# Side-chain edits in a minibinder against a cyclophilin TM1367-like domain

A tryptophan on a strand of the target, a cyclophilin TM1367-like domain-containing protein, meets side chains from two helices of a 64-residue minibinder. A second tryptophan, a tyrosine and prolines extend this largely nonpolar site. All structures and outcomes here are computed, and no affinity has been measured.

Target sequence: MKIRIKFPIGSIEGELNDSDTAKAIYESLPIKARANTWGKEIYFGIPVFKDEENAEAIVNLGDIGYWPPGHALCLFFGPTPVSKGNEIRPASPVNIVGKFNVDLNLLEKVTDGMDITIEKA

Starting binder sequence: QSLAGQFANLFNFLADSFDDSIKQGDRAMAREDLRVLQGVVAAAPEEIRKAYKGKLEKYERLLQ

Predicted structure:
């Protein structure tokens, strides 16, 4: 399920997987939110309420996660404040819901409060 | 952005949910929000844990 992640400064393509969490997210699109940063992770609240679904404590570069405690979508592009070494560690386990094309130049310019739109591509 | 600033942003993100639950009188949701806040602070470095101890105790008293 293809998606577009839009910022005022550019956009990024992604793809949601076939998990129940990913399907719920796709059916809720479009989503408008405001970015928060957490090291090399961007997260934001979404109107999707799901419990853990095969949640991972360590994730990979370019993973899209859903964080159940915060009802948040997460874009991982590097280590977070709780990472050890070069691992990519969310604050707590996340459901992996897809992948996105990592554009470091764009992502490293995202600031707290920046507008985000997620839409079907 | 400093480590303390990043934790402050995350704490405030979760605390907004707690505050909304309190305003709505939804004590069950407020307890769940508090449990999440407690978990995030517990996983933080010692300096951060100490900085947020008082705020968590205040929230706990609101639900007693």

That first tryptophan, target Trp67, initially touches binder Leu10 and Leu14 in helix 1 and Val40 in helix 2. Binder Gln1, Gln6 and Asn9 supply hydrogen bonds to the target. Each step edits the best binder so far, called the baseline.

## 1. F7Q and V36R

F7Q with V36R vs. the baseline: weaker predicted binding. In the baseline, binder Phe7 in helix 1 rests on target Trp38, and binder Val36 in helix 2 on target Pro69. The variant has no reliable pose, but polar replacements plausibly suit these rings less well.

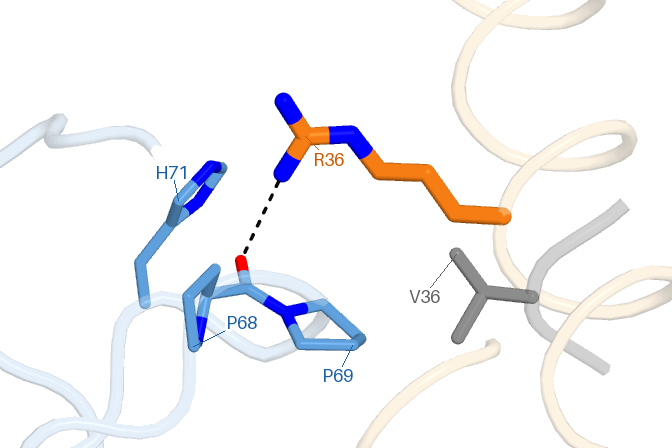
V36R beside target Pro68, Pro69 and His71, with the old side chain gray, the new one orange and target residues blue. Throughout, dashed lines are the polar contacts of just the one model drawn; the text counts only contacts that most of the models share.

## 2. L3A and F13A

L3A with F13A is flagged for a large predicted affinity loss. In helix 1, binder Leu3 meets target Pro81, while binder Phe13 spans target Tyr43, Gly45, Gly70 and Ala72. Small residues leave room for a ring that alanine probably cannot replace, although the new contacts are uncertain.

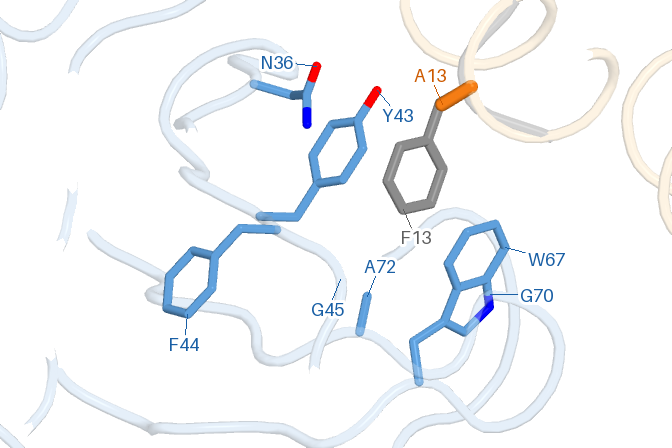
F13A, overlaid on the earlier pose, with target Tyr43, Gly45, Gly70 and Ala72.

## 3. L3M and F13A

All told, the L3M/F13A variant is predicted to bind far more weakly. It cannot be placed with confidence either. Keeping a sizeable nonpolar residue at binder position 3 brings no rescue, which points toward the missing Phe13 ring without isolating it.

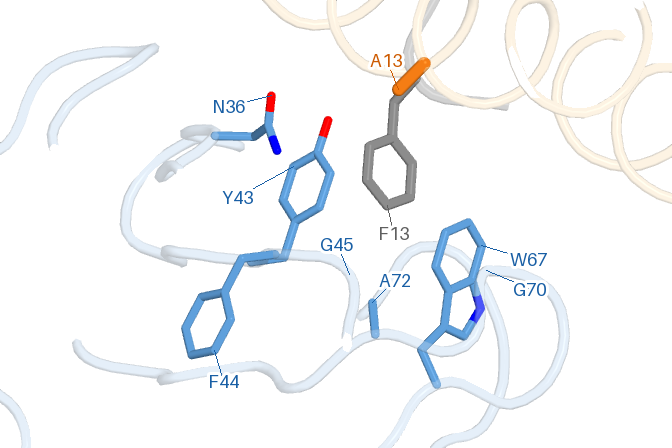
F13A on the earlier pose, near target Tyr43, Phe44 and Gly45.

## 4. F13N and V36G

F13N with V36G vs. the baseline: much weaker in prediction. No dependable binding geometry emerges. Asparagine lacks the broad face that covers target Tyr43, while glycine offers target Pro69 no side chain and may loosen binder helix 2.

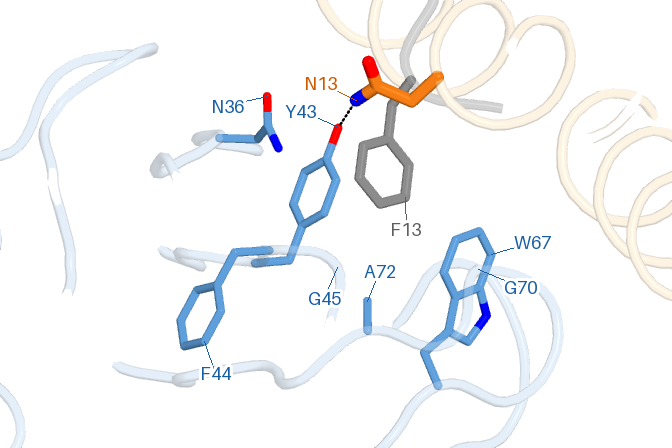
F13N among target Tyr43, Gly45, Gly70 and Ala72.

## 5. L14F and V40Y

L14F with V40Y is flagged for a steep drop in computed affinity. Binder Leu14 and Val40 both lie against target Trp67. Two larger, rigid rings may crowd that tryptophan, though the model is too uncertain to show a clash.

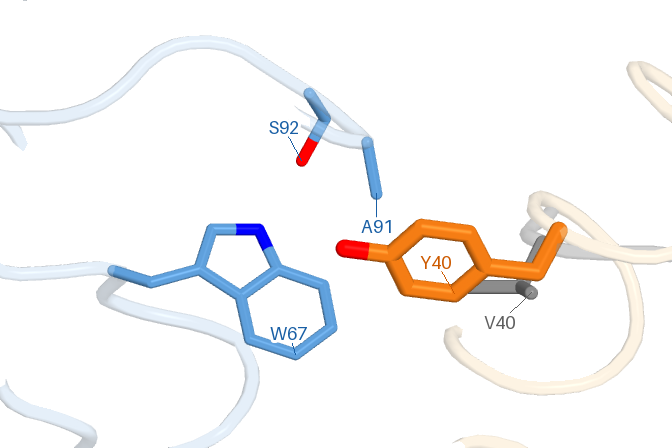
V40Y, overlaid on the earlier pose, with target Trp67, Ala91 and Ser92.

## 6. F7Y and L14F

Overall, the F7Y/L14F variant is expected to bind more weakly. The edits add a hydroxyl where the binder meets target Trp38 and bulk where it meets target Trp67. Either could disturb the fit, and the new contacts are unresolved.

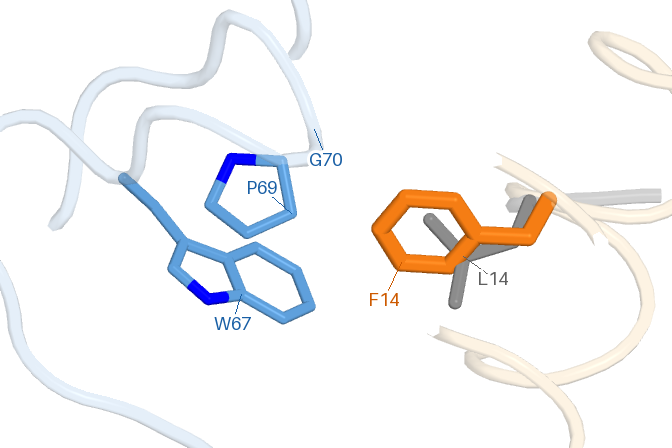
L14F beside target Trp67, Pro69 and Gly70.

## 7. S17Q and E32Y

S17Q with E32Y vs. the baseline: stronger predicted binding. Neither original residue contacts the target consistently. In helix 1, binder Gln17 now lies against target Gly70 and hydrogen-bonds to its backbone and to target His71. In helix 2, binder Tyr32 grazes target Pro68 and Pro69, while elsewhere binder Leu3 leaves target Pro81.

Longer reach toward this part of the target may explain the gain, but the credit cannot be divided. Both edits enter the baseline.

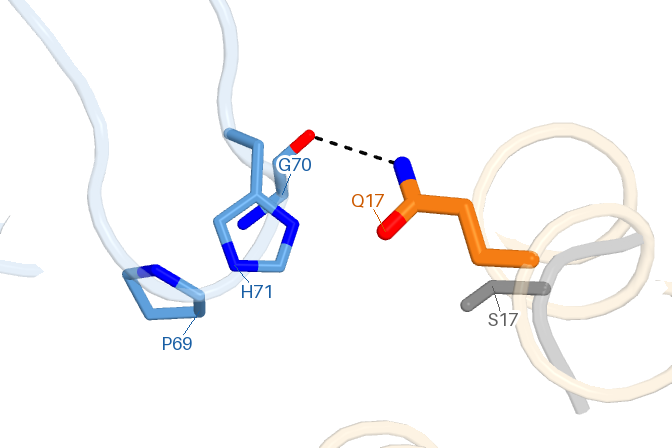
S17Q beside target Pro69, Gly70 and His71.

## 8. F13M and Y32W

F13M with Y32W is flagged for a large loss of modelled affinity. Binder Phe13 also reaches target Phe44 in this baseline, whereas binder Tyr32 only brushes the prolines. The variant's placement is unclear, but flexible methionine may be a poor substitute for a flat ring despite being nonpolar.

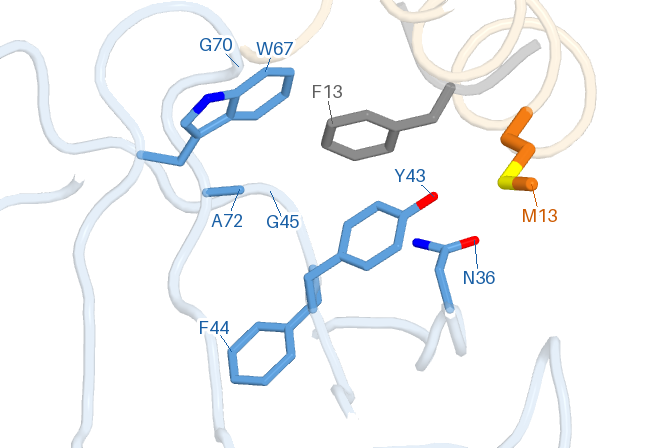
F13M among target Tyr43, Phe44, Gly45 and Ala72.

## 9. L10F and Q17H

All told, the L10F/Q17H variant is predicted to bind about as well as the baseline. Binder Phe10 keeps leucine's contacts with target Trp38 and Trp67 and trades Tyr43 for Ala91. Binder His17 replaces glutamine's hydrogen bonds with one to the backbone of target Pro69, and leans on Pro69 and His71. Contacts elsewhere come and go, apparently in balance, and neither edit is kept.

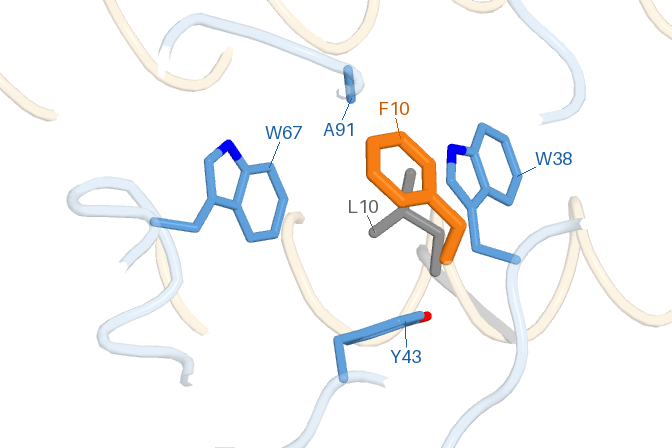
L10F among target Trp38, Tyr43, Trp67 and Ala91.

## 10. F7V and F13H

F7V with F13H vs. the baseline: far weaker computed binding. Binder Phe7 only skims target Trp38 here, so suspicion falls more on position 13. Histidine's smaller, more polar ring may cover the patch around target Tyr43 poorly, though no trustworthy pose confirms this.

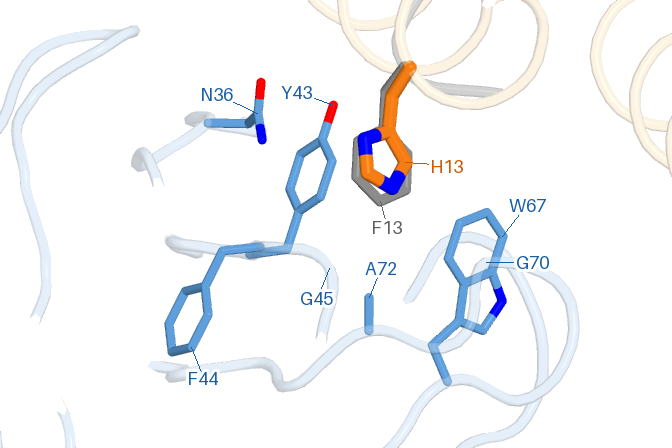
F13H on the earlier pose, near target Tyr43, Gly45 and Gly70.

## 11. L10M and F13Q

L10M with F13Q is flagged for a sharp fall in predicted affinity. Binder Leu10 and Phe13 both bear on target Tyr43. Two flexible replacements, one of them polar, may undo that shared packing, but their contacts cannot be assigned.

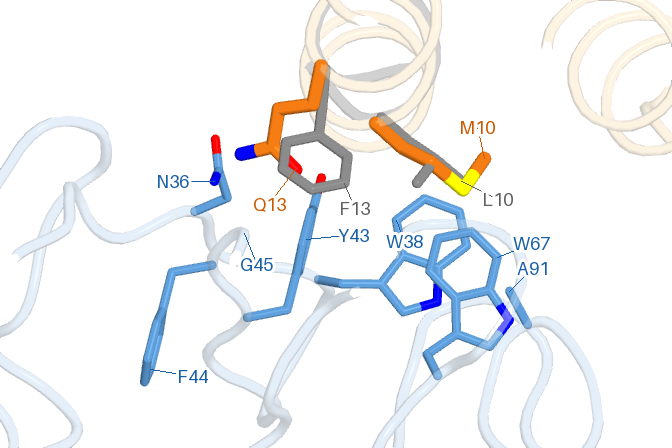
F13Q and L10M on the earlier pose, with target Trp38, Tyr43 and Trp67.

## 12. F7M and N9V

Overall, the F7M/N9V variant is expected to bind much more weakly. Valine cannot reproduce the hydrogen bond from binder Asn9, in helix 1, to target Asp112, and methionine removes the ring near target Trp38. Without a credible pose, the cause remains open.

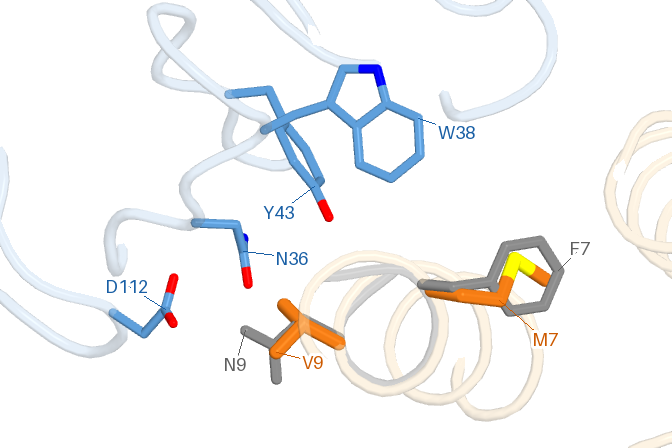
N9V and F7M on the earlier pose, with target Asn36, Trp38 and Asp112.

## 13. D33I and V36S

D33I with V36S vs. the baseline: far stronger predicted binding. In helix 2, binder Asp33 has no stable target contact, whereas Ile33 settles on target Pro69. Binder Ser36 retains valine's contact with that proline and adds a hydrogen bond to target Ser92. Exchanging a charge for a nonpolar group beside a proline ring plausibly helps.

Helix 1 contacts also shift. Binder Leu3 and Phe7 gain target Pro81, and Phe7 adds target Val82. Binder Phe13 gives up target Phe44 and Gly45, and binder Gln17 loses its bond to target Gly70. Both edits enter the baseline.

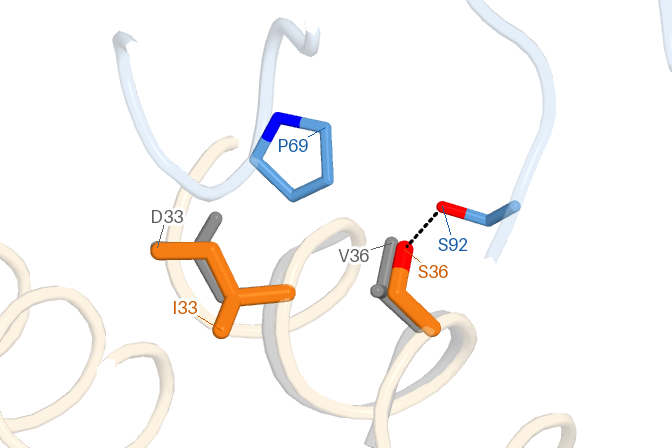
V36S and D33I beside target Pro69 and Ser92, with the old binder overlaid on the new pose.

## 14. N9S and L14Y

N9S with L14Y is flagged for a large predicted affinity loss. In this baseline, binder Asn9 hydrogen-bonds to target Asn36, and binder Leu14 touches target Trp67 and Pro69. The variant's geometry is unsettled, but serine may be too short and tyrosine too bulky.

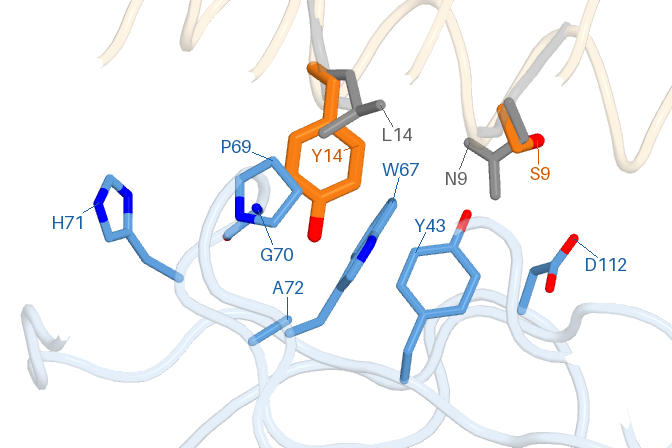
L14Y and N9S on the earlier pose, with target Trp67, Pro69 and Asp112.

## 15. L10F and L14K

All told, the L10F/L14K variant is modelled to bind far more weakly. Both binder leucines adjoin target Trp67, and their replacements cannot be reliably located. Since L10F is tolerated in step 9, a lysine charge against nonpolar rings is the likelier cause.

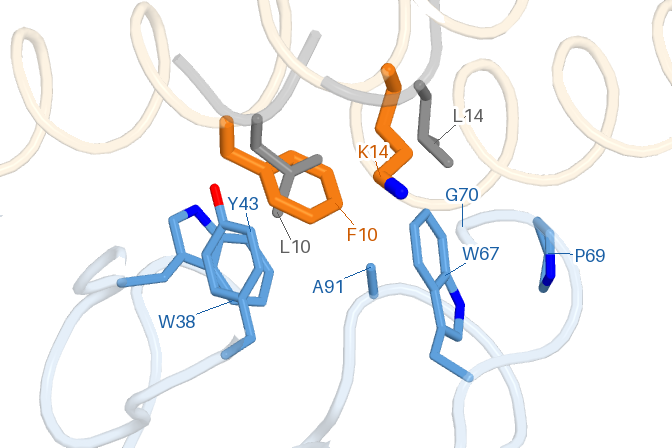
L10F and L14K near target Trp38, Tyr43, Trp67 and Pro69.

## 16. S36V and K50R

S36V with K50R vs. the baseline: roughly equivalent in prediction. Binder Val36 touches target Pro69 and Ser92 without serine's hydrogen bond, and binder position 50, in helix 3, has no steady contact either way. Packing on target Ala91 and Val82 is lost elsewhere. The bond seems dispensable, suggesting that D33I contributes more in step 13. Neither new edit is kept.

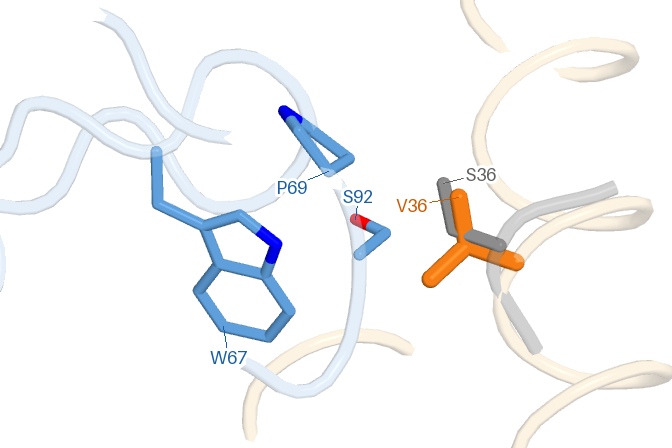
S36V beside target Trp67, Pro69 and Ser92.

## 17. F7Y and Y32W

F7Y with Y32W is flagged for lower predicted affinity. Binder Tyr7 keeps target Trp38 and Pro81 but loses Val82. Binder Tyr32 by now lies against target Glu52, Pro68 and Pro69 and hydrogen-bonds to Glu52. Tryptophan preserves that packing and adds target Asp51, but drops the bond. These losses may outweigh the contacts gained here and elsewhere.

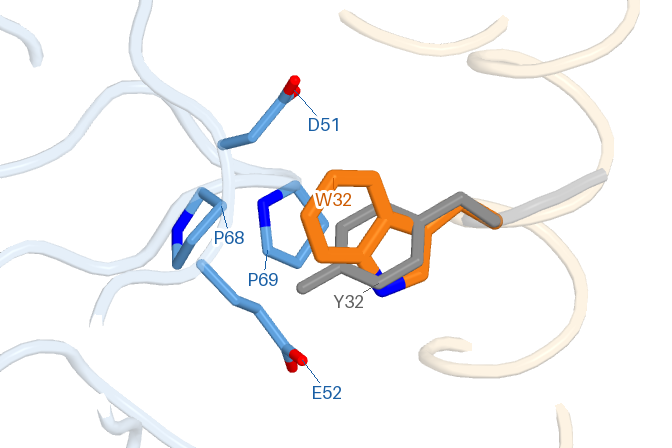
Y32W beside target Asp51, Glu52, Pro68 and Pro69.

## 18. Q17S and K23E

Overall, the Q17S/K23E variant is expected to bind much as the baseline does. Binder Ser17 exchanges glutamine's contacts with target Gly70 and His71 for a hydrogen bond to the Pro69 backbone. Binder position 23, in helix 1, stays off the interface. Glutamine thus appears replaceable, hinting that E32Y matters in step 7. The baseline is unchanged.

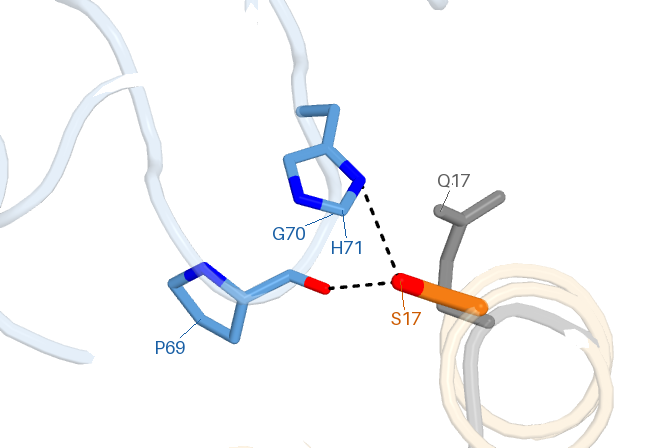
Q17S beside target Pro69, Gly70 and His71.

## 19. F7R and M29I

F7R with M29I vs. the baseline: weaker computed binding. Binder Arg7 holds target Trp38 but loses Pro81 and Val82, a nonpolar pair that probably suits phenylalanine better. In helix 2, binder Ile29 lacks methionine's faint contact with target Asp51 and His71. Other packing on target Ala91 and Val82 also disappears, and neither edit is kept.

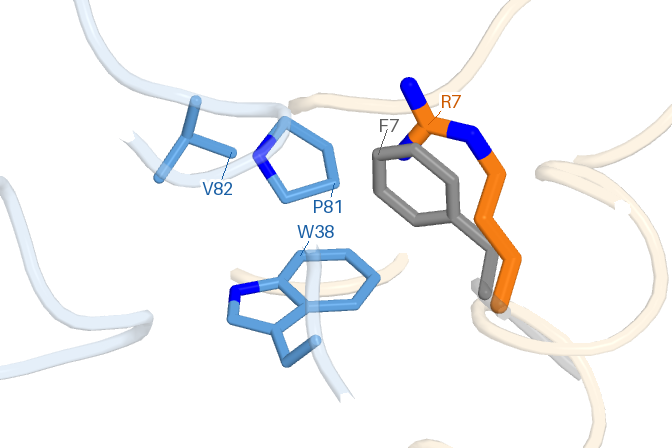
F7R beside target Trp38, Pro81 and Val82.

## The final design and what the target favors

The best design comes from step 13 and carries S17Q, E32Y, D33I and V36S. It is predicted to bind far more strongly than the start, with a confidently modelled interface.

Final binder sequence: QSLAGQFANLFNFLADQFDDSIKQGDRAMARYILRSLQGVVAAAPEEIRKAYKGKLEKYERLLQ

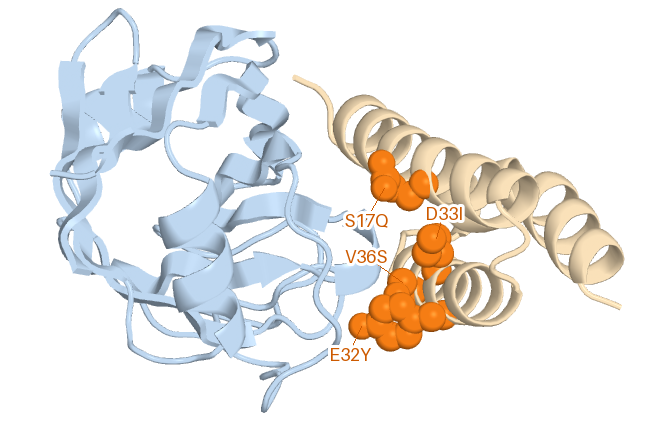
The final complex, with the target pale blue, the binder pale orange and side chains that differ from the start as orange spheres.

Because the edits come in pairs, preferences at single positions are inferences. In binder helix 1, the predictions favor a nonpolar face: Phe7 against target Trp38, Pro81 and Val82, and binder Leu10, Phe13 and Leu14 around target Trp67. In helix 2, they favor nonpolar Ile33 on target Pro69, and Tyr32, which covers the prolines while bonding to target Glu52. There is latitude at binder position 17 for glutamine, histidine or serine, at 36 for serine or valine, and possibly at 10 for phenylalanine.

The predictions disfavor every tested variant that replaces binder Phe13, always by a wide margin. They also argue against replacing binder Phe7 or the hydrogen-bonding Asn9, and against putting an aromatic ring or a lysine at position 14.